# Substitutions in a minibinder against a DUF86 domain-containing protein

The target is a DUF86 domain-containing protein from Epsilonproteobacteria.

Target sequence: MLLKTIFYMLERDNSLYVVDIFIACDKISRYTKRFNNAQDFLYSELEWDATIRELEIIGEATNSLLKSNAVDAKYRRIVDFRNQIIHGYFGVDENIVWDIVTKKLDLYLYDLRSLSINLSDAIELAKIENSKNKNILSLLNNLEKMSKENN

Starting binder sequence: MTDREIMVKFVALLLKHFGMTPEEAAAFLEENGIETFEDLIEFLEEDLEEFIEENPGDEDAIEDATDEYRMLKRRARPLGDVLEAARRARQ

Folding the sequences together gives this model.
Amino acid sequence: MLLKTIFYMLERDNSLYVVDIFIACDKISRYTKRFNNAQDFLYSELEWDATIRELEIIGEATNSLLKSNAVDAKYRRIVDFRNQIIHGYFGVDENIVWDIVTKKLDLYLYDLRSLSINLSDAIELAKIENSKNKNILSLLNNLEKMSKENN
Amino acid sequence: MTDREIMVKFVALLLKHFGMTPEEAAAFLEENGIETFEDLIEFLEEDLEEFIEENPGDEDAIEDATDEYRMLKRRARPLGDVLEAARRARQ
Repeated sequence: MLLKTIFYMLERDNSLYVVDIFIACDKISRYTKRFNNAQDFLYSELEWDATIRELEIIGEATNSLLKSNAVDAKYRRIVDFRNQIIHGYFGVDENIVWDIVTKKLDLYLYDLRSLSINLSDAIELAKIENSKNKNILSLLNNLEKMSKENN
Repeated sequence: MTDREIMVKFVALLLKHFGMTPEEAAAFLEENGIETFEDLIEFLEEDLEEFIEENPGDEDAIEDATDEYRMLKRRARPLGDVLEAARRARQ
């Protein structure tokens, strides 16, 4: 009954979405670090495919944040790109992906850090989920430290 | 944290905007017989199916509810898998 009410309202705690976006951006940063241009990145195959999947996750989480008015409408572009990925009707432009991963995501993370959202519980759950991933645990510890300093 | 406490925290985050306390989340799990994350995922799937049946033709609402279910499952399943692996390692 209560969850039925939630689906009718489609309201959730935004902290889960914010933590998902930070994790996905951390993964993308590590996947893309060794490349100097869009074309080498495109033809990497593994790093390209992994980044596309993380951008899909970011788009889904961003769509939820936009619906709750938690982030600026300009971030609709990330959702529109996720929709292009899902539909598969159009080739994914490597120059657009390169611009997103090298410029747009860092700006987005700065805006997300300014949100007045308590991330403590979502971070704790993410640490349990990622207990064997040192890179993600390091990100979550850093994010937790920043969250406490802003409180 | 026990497996139960982890699940309570996840559900409380789900329903935080409705003012649900950890105690109310625990009561929700007990009332609905939800003991594992797999049980939770099954509960959410059935609730989504009911939502779709009750909202025929509302494509936007159905898409939103389906996206939410996918997001919840993407977080709940790995938590359930980690807890199951940890439980088996102790035996």

However plausible they seem, all structures and binding effects described here are computed, not measured.

## Helices 3 and 4

Does the binder gain or lose affinity with E to Y at position 68 and R to Y at position 74? It is predicted to lose affinity relative to the parent, the best design so far. In helix 4, binder E68 and R74 form salt bridges with target R12 and E60, respectively. Neutral tyrosines cannot replace those charges, which may be why this candidate has no reliable pose.

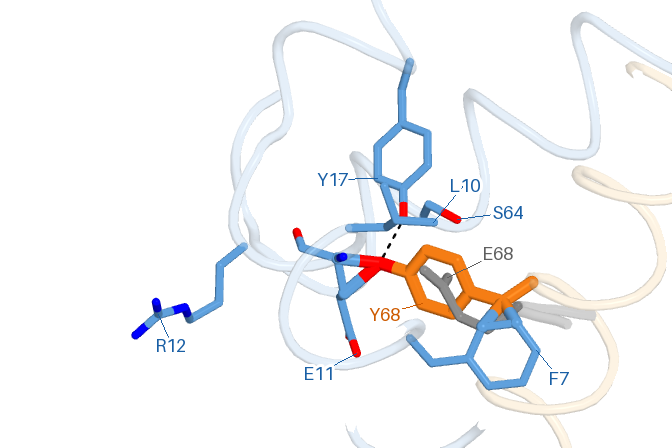
E to Y at position 68, with the old side chain gray, the new one orange and target residues, including F7, R12 and Y17, blue. The close-ups each come from a single predicted structure, whose polar contacts are dashed; the text counts only contacts that most of the models share.

Do F to Q at position 51 and L to F at position 79 improve binding, or are they a liability? They are a large predicted liability. Binder F51 lies against target F7 and Y8, and binder L79 against target I128 and E129. Lost aromatic packing or added bulk could be responsible, but the new pose is too uncertain to tell.

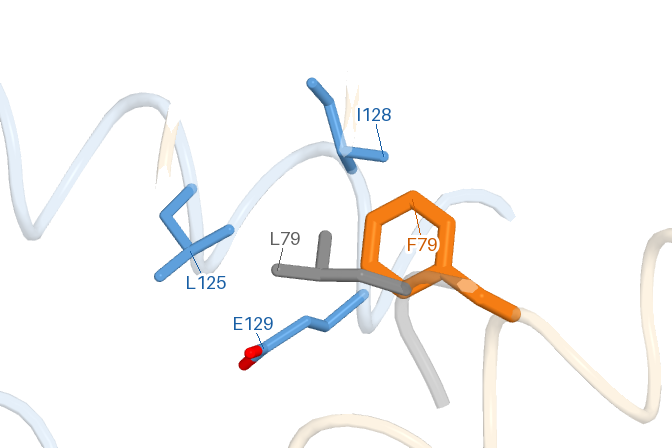
L to F at position 79, beside target L125, I128 and E129.

Would L to P at position 44 make binding weaker or stronger? Much weaker, by prediction. Binder L44 only grazes target F7, so there is little contact to lose, yet no dependable pose remains. Proline lacks a backbone hydrogen-bond donor and probably disrupts helix 3.

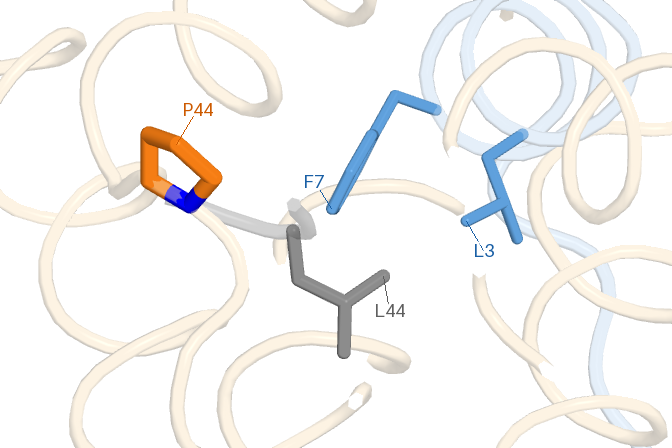
L to P at position 44, overlaid on the parent's pose near target L3 and F7.

Is affinity lost or gained with M to W at position 71 and R to N at position 75? A large loss is predicted. Binder M71 rests on target Y17, E60 and A61, while binder R75 forms salt bridges with target D20 and E129. The candidate cannot be placed confidently; rigid tryptophan may fit poorly, and neutral asparagine cannot keep the bridges.

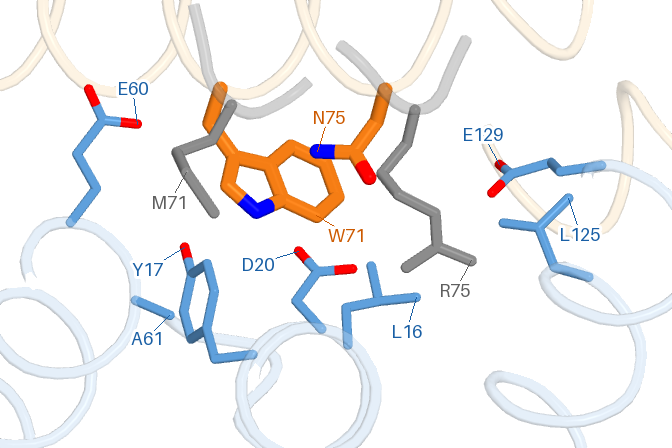
M to W at position 71 and R to N at position 75, near target Y17, D20, E60 and E129.

## Helix 1 alongside helices 3 and 4

Does F to W at position 18 help binding or hurt it? The predicted effect is neutral, so the parent stays. Binder F18 touches target I6 and M9, whereas tryptophan keeps only M9. Elsewhere, binder M71 gains contact with target R12.

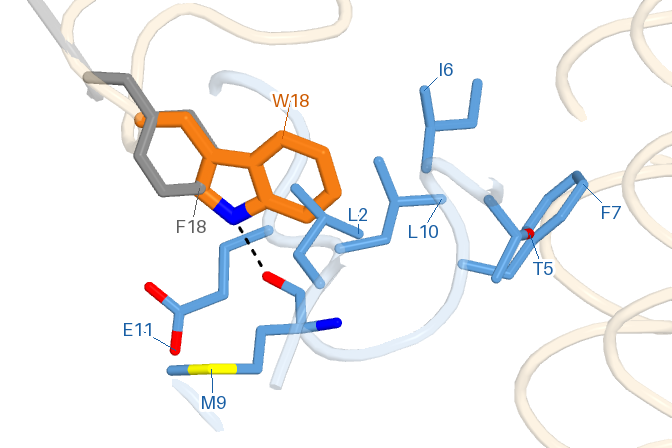
F to W at position 18, beside target I6 and M9.

Would L to F at position 44 with D to P at position 47 weaken or strengthen binding? The pair is expected to weaken it greatly. Binder D47 leans on target F7, which binder L44 just brushes. The candidate has no trustworthy pose, and proline in helix 3 is the likelier cause, though it is not tested alone.

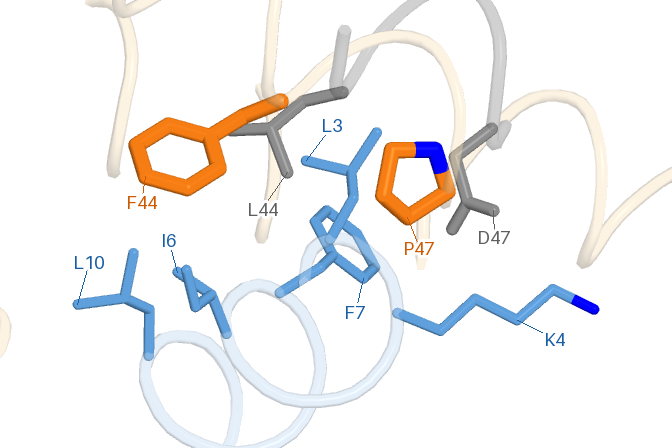
D to P at position 47 and L to F at position 44, near target I6 and F7.

Does R to H at position 74 raise or lower affinity? It lowers predicted affinity. Binder R74 packs against target I57 and pairs with target E60. Histidine, shorter and mostly uncharged, leaves the pose uncertain, suggesting that arginine's reach and charge matter here.

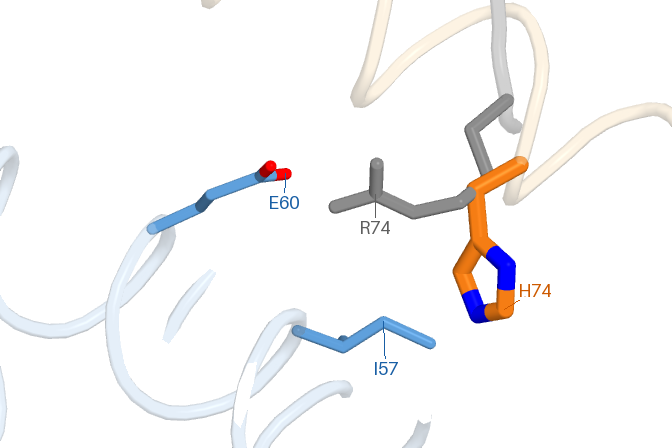
R to H at position 74, beside target I57 and E60.

Are A to H at position 65 and R to V at position 75 an improvement or a liability? They are a severe liability in the prediction. Binder A65 sits against target F7, where histidine may be too large, and valine cannot form binder R75's salt bridges. With no reliable pose, either explanation remains possible.

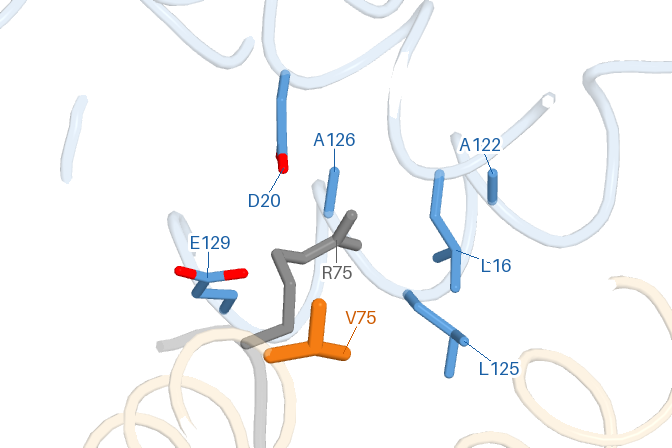
R to V at position 75, overlaid on the parent's pose near target L16, D20 and E129.

Would binding be weaker or stronger with H to I at position 17 and D to Y at position 47? Weaker, as modelled. Binder H17 skims target E11, R12 and D13, a charged loop that may suit isoleucine poorly. Tyrosine might also crowd target F7, which binder D47 touches, but the candidate's placement is unresolved.

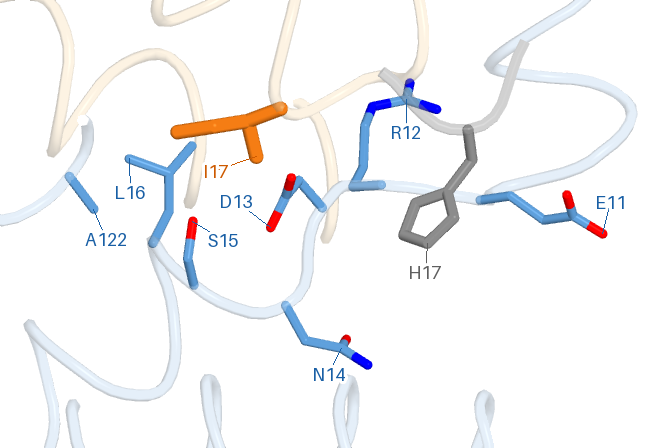
H to I at position 17, overlaid on the parent's pose near target E11, R12 and D13.

Does a candidate with L to F at position 13 and F to Y at position 51 gain or lose affinity? Neither is predicted, and the parent stays. Binder F13 keeps target L16 and D121 and adds A122 and L125; binder Y51 keeps target F7 and Y8 and adds T5. Target R12 gains a salt bridge with binder D64 but loses packing with binder E68. Broader contact need not mean a better design.

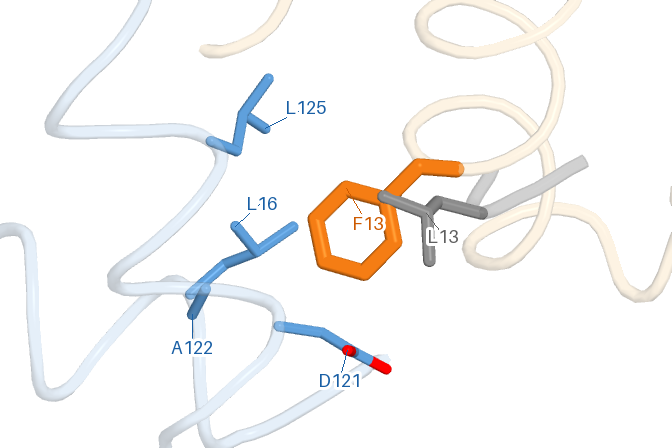
L to F at position 13, with the parent overlaid on the new pose near target L16, D121, A122 and L125.

Do L to F at position 44 and E to P at position 68 help or harm binding? They are predicted to harm it badly. Binder L44 makes little contact, but binder E68 engages target F7, R12 and Y17. Proline removes that acidic side chain and may distort helix 4, plausibly explaining the lack of a clear pose.

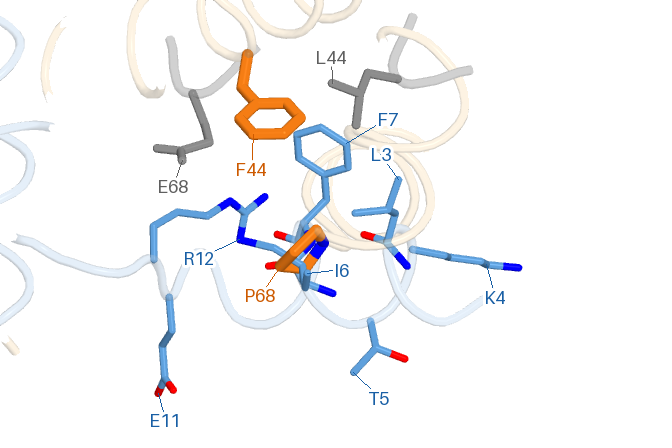
E to P at position 68 and L to F at position 44, overlaid on the parent's pose near target F7 and R12.

Would L to K at position 15 and L to V at position 48 give weaker or stronger binding? Far weaker, the prediction says. Binder L15 meets target I6, and binder L48 lightly touches target F7. No convincing pose emerges; lysine may be costly beside these hydrophobic residues, and valine suits helices less than leucine does.

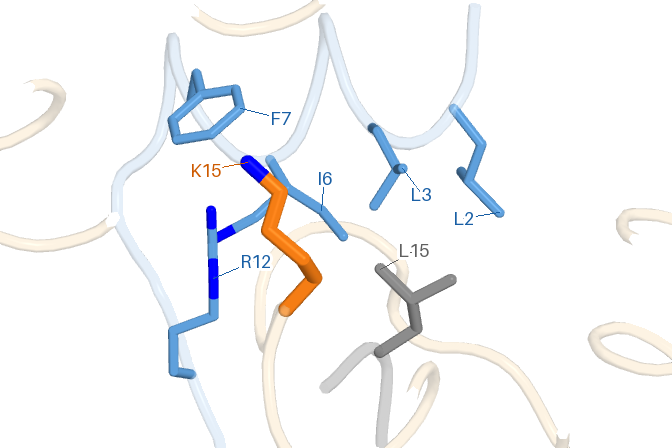
L to K at position 15, overlaid on the parent's pose near target I6 and F7.

## Helix 1 and position 44

Does F to N at position 18 cost affinity or add it? It adds predicted affinity, and this candidate becomes the parent. Binder N18 gives up the ring's packing against target I6 and M9 and only grazes target E11. These contacts do not explain the gain.

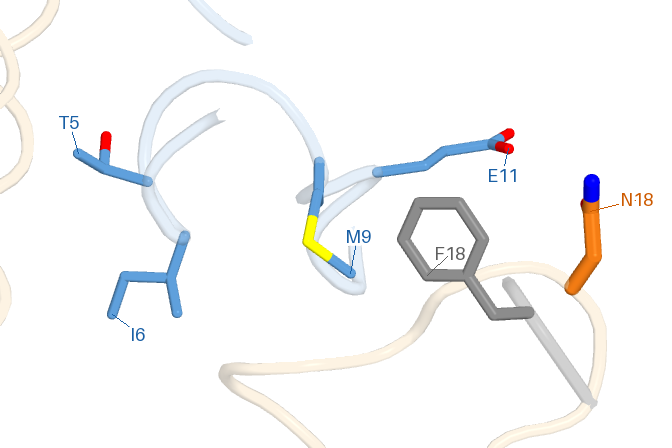
F to N at position 18, near target I6, M9 and E11.

Do H to R at position 17 and L to F at position 44 improve binding or impair it? They improve predicted binding, and both are carried forward. Binder H17 has no stable contact in this parent. Arginine lies along target E11, R12 and D13, making a salt bridge and a backbone-to-backbone hydrogen bond with E11. Either residue at binder position 44 touches target I6, so arginine seems the likelier contributor, though it is not tested alone.

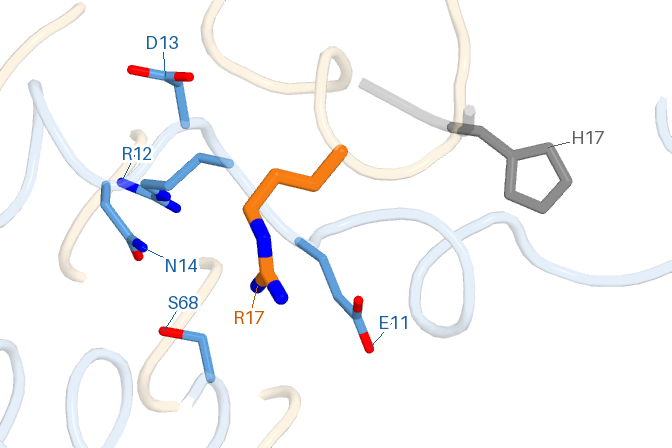
H to R at position 17, with the parent overlaid on the new pose near target E11, R12 and D13.

Would L to F at position 15 make binding weaker or stronger? Stronger, by prediction, giving a new parent. Binder L15 now touches target L10, while phenylalanine reaches both L10 and I6. Covering more hydrophobic surface may outweigh a lost contact between binder L13 and target A122.

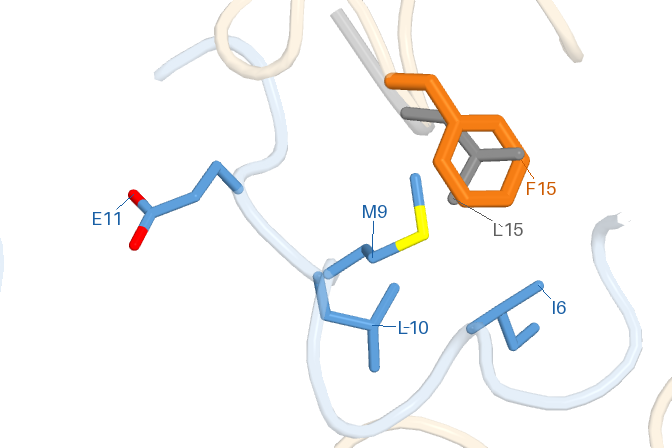
L to F at position 15, beside target I6 and L10.

Is affinity gained or lost with N to Y at position 18? A large loss is predicted, so the parent stays. By now binder N18 rests on target E11 and hydrogen-bonds to the backbone of target M9 and E11. Tyrosine only packs against M9. Losing those bonds without enough in return probably hurts, although binder L13 regains target A122.

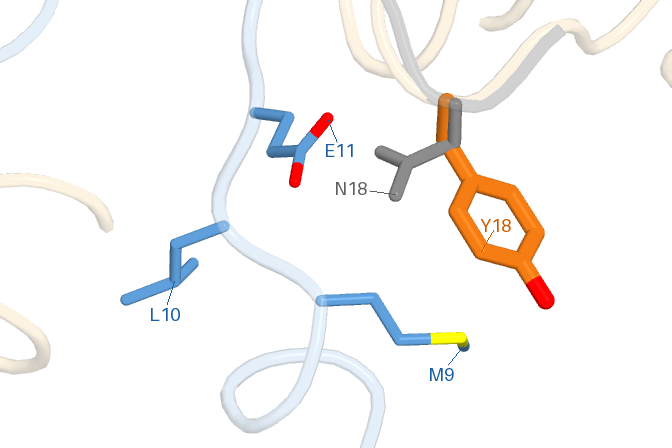
N to Y at position 18, beside target M9, L10 and E11.

Are F to Y at position 10 and F to L at position 44 a benefit or a liability? They are a predicted liability, and neither is kept. Either ring at binder position 10 meets target L125. Binder F44 now just brushes target F7, whereas leucine packs against target I6. Binder K16, E54 and L72 gain contacts, but binder E68 loses a backbone hydrogen bond to target R12. These mixed changes leave the cause unclear.

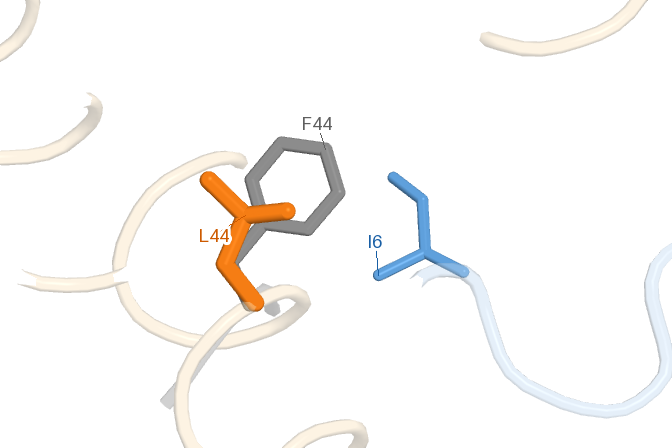
F to L at position 44, beside target I6.

Would N to Y at position 18 with F to L at position 44 give weaker or stronger binding? Far stronger, as modelled, and both are kept. The pose shifts: binder Y18 trades asparagine's hydrogen bonds for packing against target I6 and R12, and position 44 goes from skimming target F7 to resting on I6. Binder F10 gains target I128, and binder L13 gains target E124 and L125, while binder M1, I6 and K9 lose packing along that target helix. The same tyrosine fares badly with binder F44, so leucine may permit the pose that tyrosine needs.

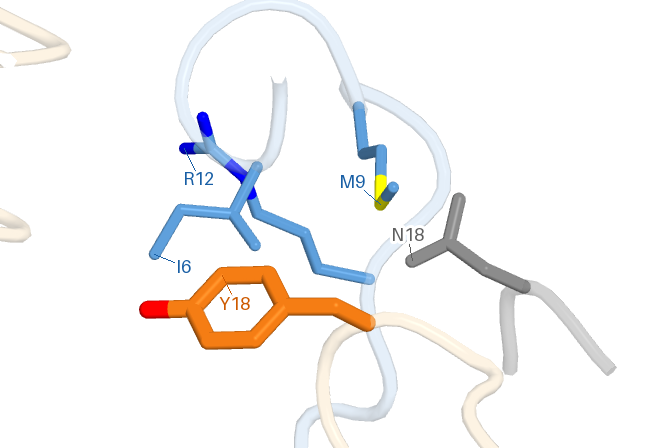
N to Y at position 18, with the parent overlaid on the new pose near target I6, M9 and R12.

## The whole interface

That candidate is the best overall, with predicted binding far better than the start's. Its net substitutions are L to F at position 15, H to R at position 17 and F to Y at position 18.

Final binder sequence: MTDREIMVKFVALLFKRYGMTPEEAAAFLEENGIETFEDLIEFLEEDLEEFIEENPGDEDAIEDATDEYRMLKRRARPLGDVLEAARRARQ

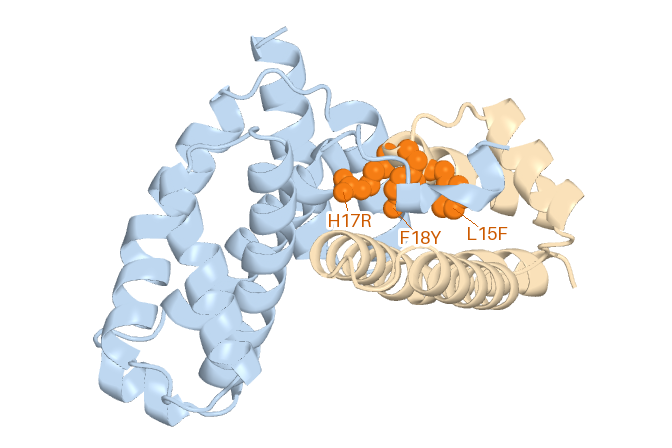
The final complex, with the target pale blue, the binder pale orange and side chains that differ from the start as orange spheres.

What does this target want from a binder? The predictions favor largely hydrophobic cover for target I6, F7 and Y8: leucines at binder positions 44 and 48, aromatic rings at 51 and 69, and probably a small residue at 65. Nonpolar binder F10, L13, L14, L79 and V82 cover the patch around target L125 and I128. Complementary charges complete the interface, with binder D64 and E68 meeting target R12, and binder R74 and R75 meeting the acidic cluster of target D20, E60 and E129.

In helix 1, the predictions favor binder F15, although its direct contacts fade in the shifted pose, and a long polar R17, which ends up hydrogen-bonded to target D13 and S64. Binder Y18 is favored with L44 but not with F44. The predictions argue against helical prolines and replacing the helix 4 salt bridges and, less certainly because the substitutions come in pairs, against lysine at position 15 or losing the ring at position 51.